User: How can a small protein grip a surface where an exposed strand and its neighboring helices mix hydrophobic patches with many charges? The target is an acetyltransferase from Idiomarina xiamenensis, and the design is a 79-residue minibinder.

Target sequence: MVTTPRDWQIDVVGEPQQSDLEQLRRGLRQYNDEQAGSWPRQELACFVRAEDGRVLGGVYGRITFAWLHVEWLWVGAELRGQGIASDLLKRLEQHAKEHLQASNGYLETASFQALGFYKKQGYQVFGQLDDMPPGHSCYFLKKAL

Starting binder sequence: KEKLYLQWVVRFEDENGERTISVMPPMKDSSSSSDPKRTIVDVVFKNEDGSTSTYRATVDTPDGNPGSADTDLRIEKIS

Model: It has to satisfy the strand's backbone hydrogen bonds while accommodating the side chains around them. Here the binder's first strand pairs with the target strand from Glu43 to Arg49, while a later loop and strand meet the target helix bearing Arg91, His95 and His99. All structures and outcomes here are model predictions, and experiments might show otherwise.

User: What does p.Glu2Gln do? Binder Glu2 rests on target Ala50 and forms a salt bridge with Arg54, but lies near the acidic Asp52 and Glu78.

Model: The modelled interaction is about as strong as before, so the starting design remains the baseline. Gln2 only grazes target Ala50, Leu56 and Glu78, and binder Lys3 and Met27 lose contacts. Removing the charge probably gives up attraction and repulsion together.

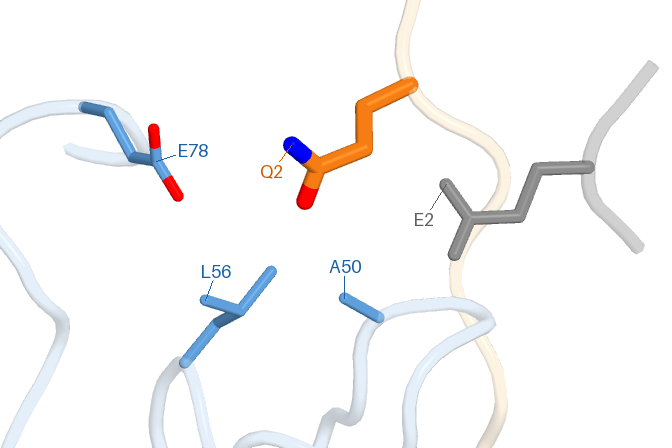
The p.Glu2Gln site near target Ala50, Leu56 and Glu78, with the old binder laid onto the new pose, the old side chain gray, the new one orange and target residues blue. Dashes in these pictures mark polar contacts in a single prediction; the text counts only contacts that most of the models share.

User: And p.Met24Leu? Met24, on the binder's second strand, just brushes target Arg49.

Model: This weakens the modelled interaction, and the mutation is dropped. Leu24 makes no lasting target contact, while binder Gln7 and Met27 lose their packing against target Phe47 and Val48. Flexible methionine may support its neighbors better than branched leucine.

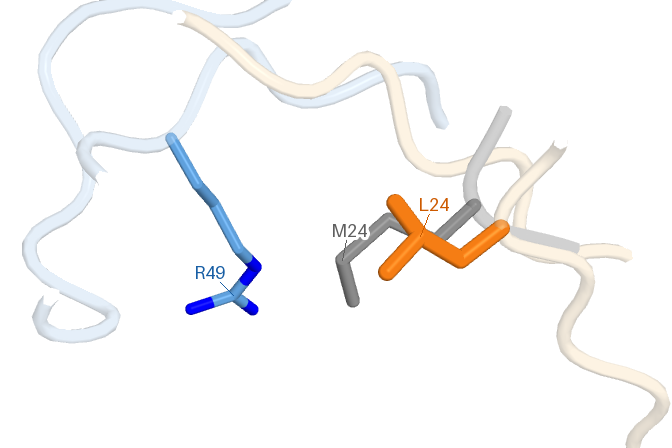
The p.Met24Leu site with target Arg49.

User: What about p.Gly67Ala, in a binder loop lightly touching target Asp87 and Arg91?

Model: The modelled interaction hardly changes, and the baseline stays. The Ala67 backbone and binder Thr71 gain hydrogen bonds to target Arg91, while binder Met27 leaves target Val48. The gains and loss may offset each other.

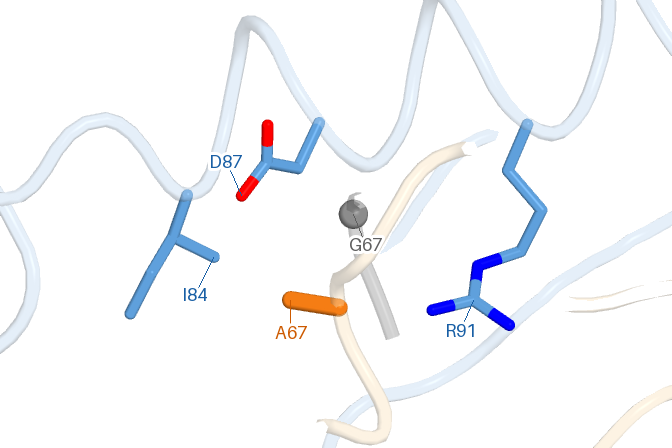
The p.Gly67Ala site with target Ile84, Asp87 and Arg91.

User: How does p.Trp8Tyr/p.Thr61Met fare? On the binder's first strand, Trp8 lies against target Leu44, Cys46, Arg91 and His95, while loop residue Thr61 has no lasting target contact.

Model: The modelled interaction gets stronger, making this mutant the baseline. Tyr8 still rests on target Cys46 and hydrogen-bonds to Arg91, while Met61 stays clear of the target. A smaller ring with a hydroxyl plausibly suits this partly polar spot, though the mutations' contributions cannot be separated.

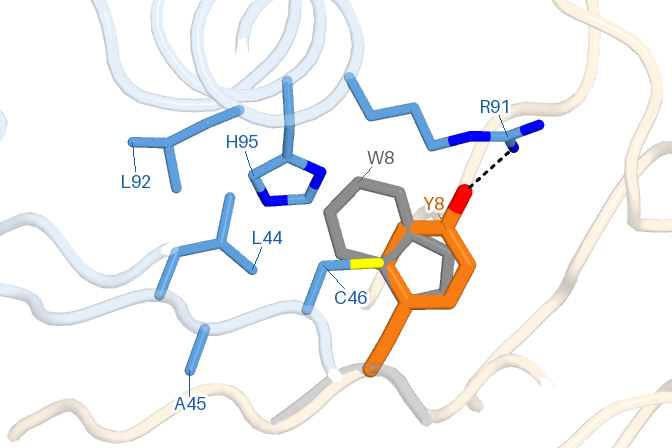
The p.Trp8Tyr site with target Leu44, Ala45, Cys46, Arg91, Leu92 and His95.

User: What happens with p.Lys3Ala/p.Val10Asn? Binder Lys3 skims target Arg49, Ala50 and Glu51, and Val10 skims Glu43, Leu44 and His95.

Model: The modelled interaction becomes far weaker, and the pair is discarded. The binder cannot be placed reliably, so there are no new contacts to read. Asparagine favors strands less than valine and may unsettle the pairing, but losing the lysine could also matter.

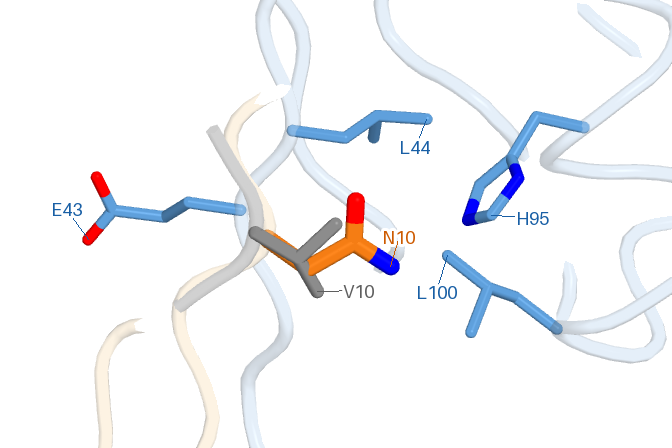
The p.Val10Asn site with target Glu43, Leu44, His95 and Leu100.

User: And p.Phe12Ala? This residue of the binder's first strand has only glancing contact with target Arg41 and Gln42.

Model: The baseline stays, because the modelled interaction weakens sharply. No dependable binding arrangement emerges. Such light contacts do not explain the loss, so the ring may be supporting the binder's own fold.

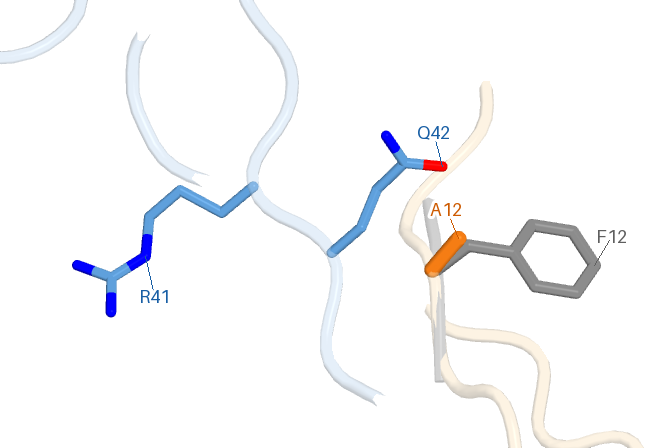
The p.Phe12Ala site with target Arg41 and Gln42.

User: What does p.Ala69Ser do, where the binder loop brushes target Arg91 and Gln94?

Model: It gives a weaker modelled interaction and is not kept. Ser69 grazes the same target residues and Asp87. Its hydroxyl may shed water without gaining a partner, though the contacts reveal little.

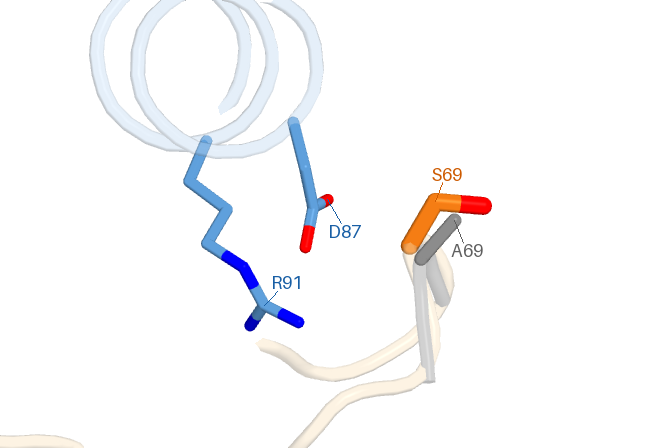
The p.Ala69Ser site with target Asp87 and Arg91.

User: How about p.Leu4Ile/p.Arg74His? Binder Leu4 sits against target Val48, and Arg74 against target His99.

Model: Together they leave the modelled interaction much weaker, so neither is retained. Both new residues keep those partners, but binder Leu6 shifts from target Cys46 and Arg91 toward Val48, and binder Asp72 stops packing against target His99. Either change in shape might be disturbing its neighbors.

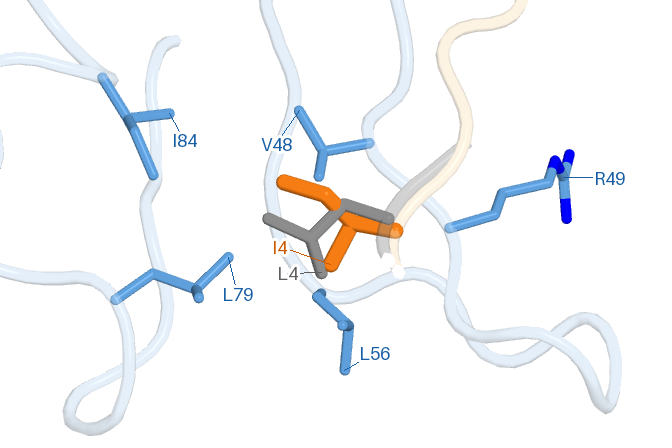
The p.Leu4Ile site with target Val48, Arg49, Leu56, Leu79 and Ile84.

User: What about p.Glu2Pro/p.Gln7Glu? Binder Glu2 contacts target Ala50 and Arg54, near Asp52. Binder Gln7 pairs its backbone with target Phe47, leans on that ring and hydrogen-bonds to Arg49.

Model: The modelled interaction holds roughly level, and the baseline is unchanged. Glu7 keeps the contacts with target Phe47 and forms a salt bridge with Arg49, while Pro2 lets go of the target. One salt bridge may simply replace another.

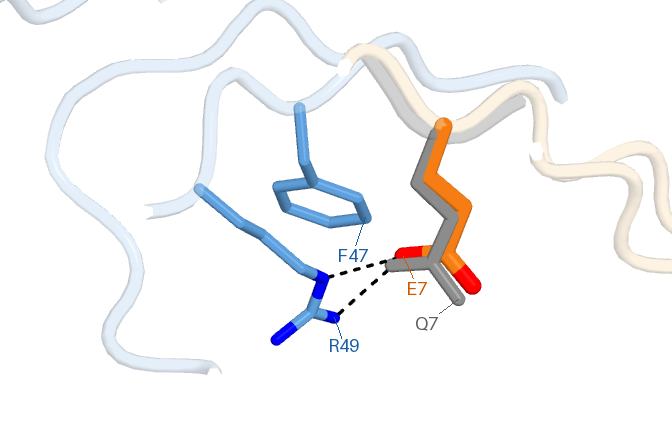
The p.Gln7Glu site with target Phe47 and Arg49.

User: And p.Leu4Met/p.Phe12His? Binder Leu4 rests on target Val48, while Phe12 lightly meets target Arg41 and Gln42.

Model: A large drop in the modelled interaction rules this pair out. The binder's position becomes uncertain. As with alanine, replacing Phe12 may remove hydrophobic support for the fold, although Met4 could share the blame.

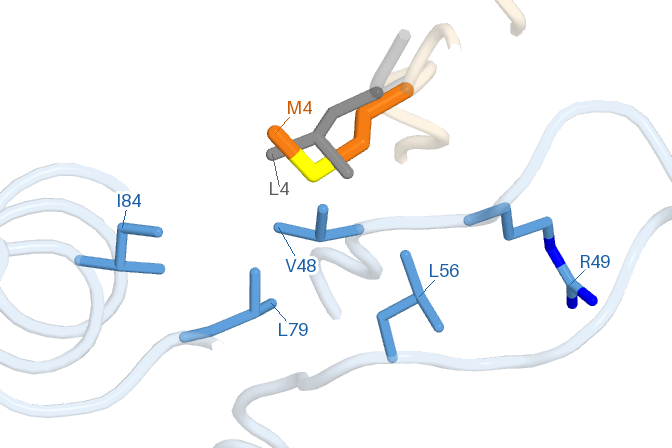
The p.Leu4Met site with target Val48, Arg49, Leu56, Leu79 and Ile84.

User: What does p.Asp72His do? Asp72, on the binder's fifth strand, touches and hydrogen-bonds to target His99 but lies near the acidic Glu98.

Model: The modelled interaction gets weaker, so Asp72 stays. His72 merely brushes target Gln94, Glu98 and His99. The hydrogen bond is apparently worth more than relief from the nearby negative charge.

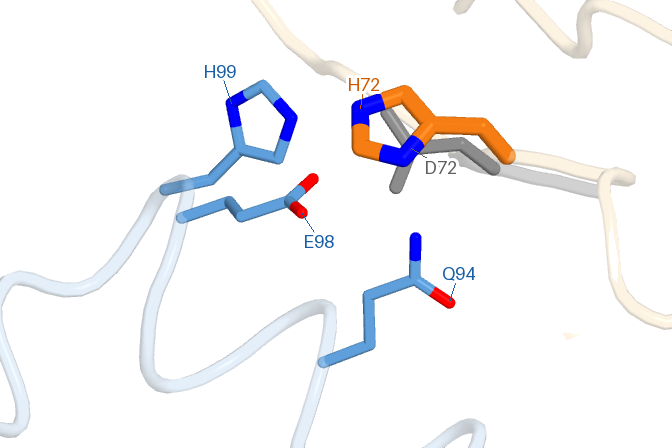
The p.Asp72His site with target Gln94, Glu98 and His99.

User: How does p.Glu2Leu/p.Gln7Glu/p.Ser68Asn fare? Binder Glu2 meets target Ala50 and Arg54, Gln7 meets Phe47 and Arg49, and the Ser68 backbone hydrogen-bonds to Arg91.

Model: This mutant strengthens the modelled interaction and becomes the baseline. Leu2 settles against target Leu56, Glu7 forms the salt bridge with Arg49, and Asn68 keeps the backbone bond. Binder Val10 also reaches target Gln42. Since Glu7 brings no net gain alongside Pro2, the accompanying mutations probably matter, but none can be credited alone.

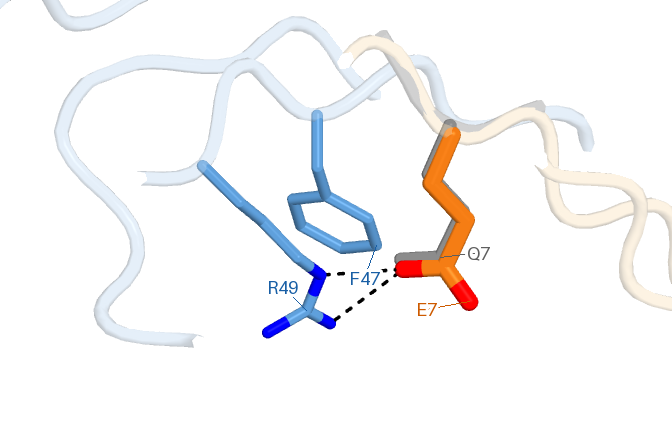
The p.Gln7Glu site with target Phe47 and Arg49.

User: What about p.Pro25Leu/p.Ser33Pro? Neither Pro25, on the binder's second strand, nor Ser33, in a loop, makes lasting contact with the target.

Model: The modelled interaction grows stronger, and both join the baseline. Neither new residue engages the target. Binder Lys3 regains a backbone bond with target Glu51, while binder Leu4, Tyr5 and Val10 lose some packing, so contacts do not explain the gain. Removing proline from a strand and placing one in a loop might steady the fold.

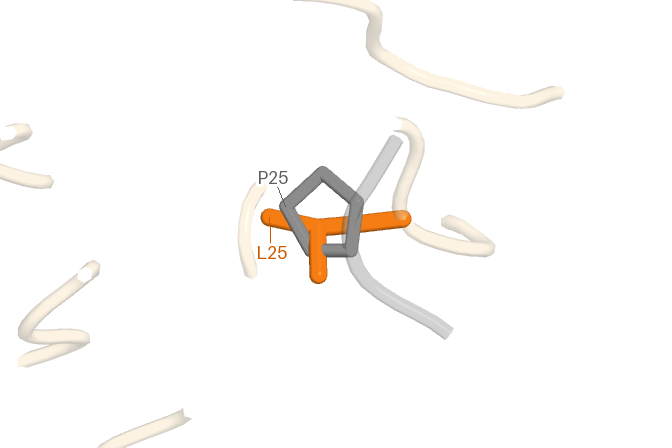
The p.Pro25Leu site, with no target residue close enough to draw.

User: And p.Leu6Lys/p.Glu7Asp/p.Met24Leu? Binder Leu6 lies against target Arg91, Glu7 engages Phe47 and Arg49, and Met24 grazes Arg49.

Model: The modelled interaction is far weaker, and all are set aside. No trustworthy placement remains. Lys6 would put positive charge beside target Arg91, Asp7 has less reach, and Leu24 is unfavorable alone, so each may contribute.

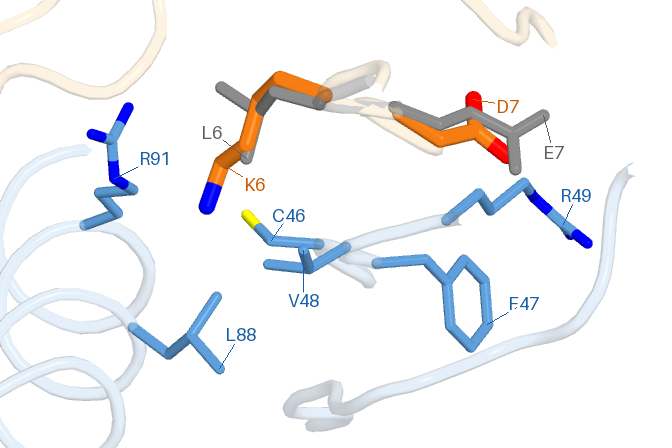
The p.Glu7Asp and p.Leu6Lys sites, with the mutant laid onto the earlier design's pose, near target Cys46, Phe47, Val48, Arg49, Leu88 and Arg91.

User: What happens with p.Glu7Lys/p.Asn68Trp? Binder Glu7 has its salt bridge with target Arg49 beside Phe47, and the Asn68 backbone bonds to target Arg91.

Model: The pair greatly weakens the modelled interaction and is not adopted. Both backbone bonds survive, but Lys7 now lies against the positive target Arg49, and binder Asp72 nears target Glu98. Charge repulsion is a likely cause, although bulky Trp68 may add to it.

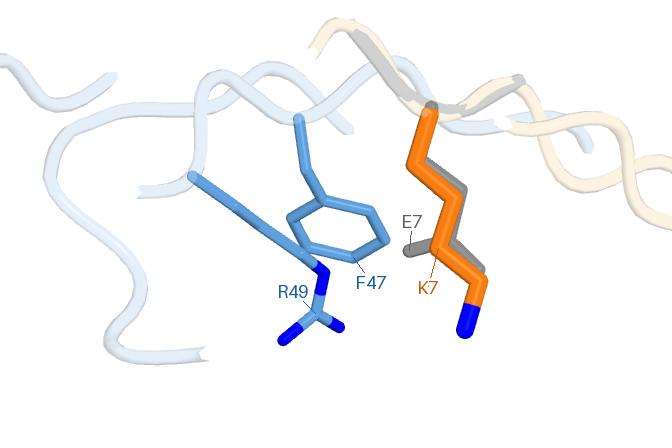
The p.Glu7Lys site with target Phe47 and Arg49.

User: And p.Glu7Met/p.Pro66Tyr? Binder Glu7 contacts target Phe47 and Arg49, while the Pro66 backbone hydrogen-bonds to target Arg91.

Model: Here the modelled interaction weakens, leaving the baseline in place. The backbone bonds persist, and Met7 rests on target Arg49 without a salt bridge. Binder Asp70 also loses its salt bridge with target Lys90. New packing by binder Tyr8 and Met27 seems not to compensate, and either mutation could be responsible.

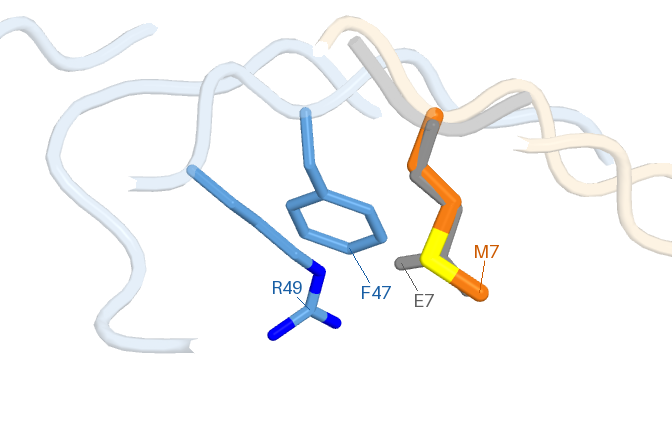
The p.Glu7Met site with target Phe47 and Arg49.

User: What about p.Lys3Arg/p.Glu13Arg? Binder Lys3 touches target Glu51 and bonds to its backbone, and Glu13 forms a salt bridge with target Arg29.

Model: There is no appreciable change in the modelled interaction, and neither is carried forward. Arg3 keeps the backbone bond, Arg13 sits near the like-charged target Arg29, and binder Met24 settles against target Arg49. The lost salt bridge may matter little, or other changes may mask its cost.

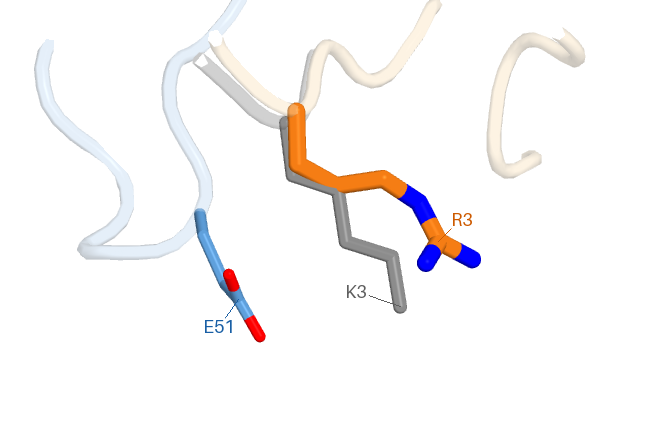
The p.Lys3Arg site with target Glu51.

User: How does p.Leu2Lys fare? In the baseline, binder Leu2 only skims target Ala50 and Leu56.

Model: The modelled interaction comes out stronger, and this mutant becomes the baseline. Lys2 forms a salt bridge with target Glu78, despite the nearby Arg54. Binder Val10 and Met24 also gain packing against target Gln42 and Arg49. A long, positive side chain probably makes better use of this acidic neighbor than loosely seated leucine does.

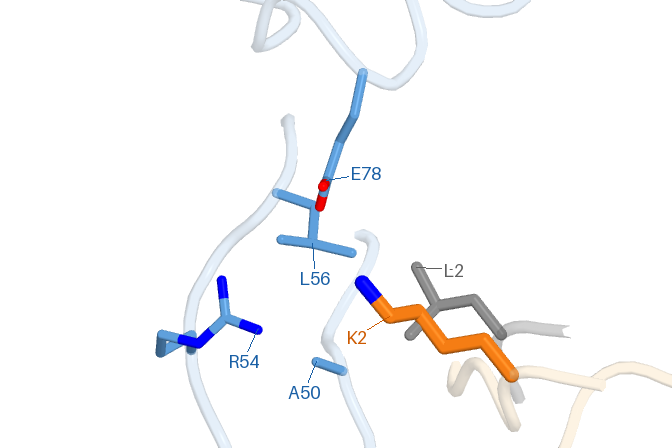
The p.Leu2Lys site with target Ala50, Arg54, Leu56 and Glu78.

User: Which design is best overall, and what does this target want?

Model: The best carries p.Glu2Lys/p.Gln7Glu/p.Trp8Tyr/p.Pro25Leu/p.Ser33Pro/p.Thr61Met/p.Ser68Asn. Its modelled interaction is far stronger than the starting design's, and its interface is predicted with confidence.

Final binder sequence: KKKLYLEYVVRFEDENGERTISVMLPMKDSSSPSDPKRTIVDVVFKNEDGSTSTYRATVDMPDGNPGNADTDLRIEKIS

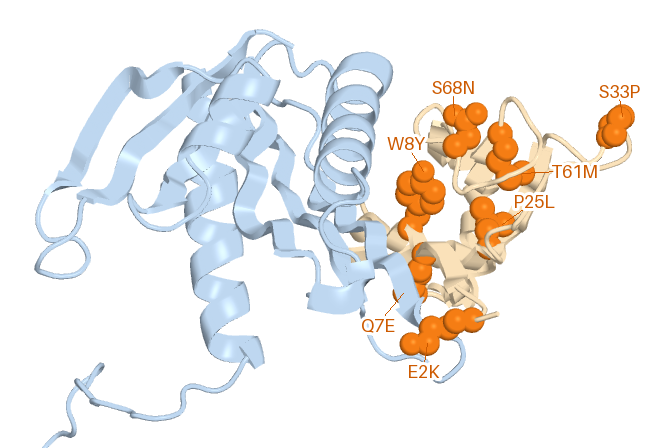
The final complex, with the target pale blue, the binder pale orange and side chains that differ from the start as orange spheres.

The predictions favor a binder strand whose positions 3, 5, 7, 9 and 11 pair with the target backbone from Glu51 to Glu43. Along it, they favor hydrophobic Leu4, Leu6 and Val9 against target Val48, Cys46 and Phe47, and a hydrogen-bonding aromatic, Tyr8, near target Arg91. Complementary charges flank these, with binder Lys2 facing target Glu78, Glu7 facing Arg49 and Arg11 facing Glu43.

At the target helix, the favored binder offers backbone hydrogen bonds from positions 66 to 68 to Arg91, a small nonpolar residue at 69, and acids at 70 and 72 for Lys90 and His99. Binder Leu73 and Arg74 cover target His95 and His99.

The predictions argue against replacing binder Phe12, Met24, Ala69 or Asp72 with the residues tried, even where target contact is light. With less certainty, since these mutations come in combinations, they also disfavor positive charge at binder positions 6 and 7, near the target's arginines, and changes to Leu4 or Val10 in the pairing strand.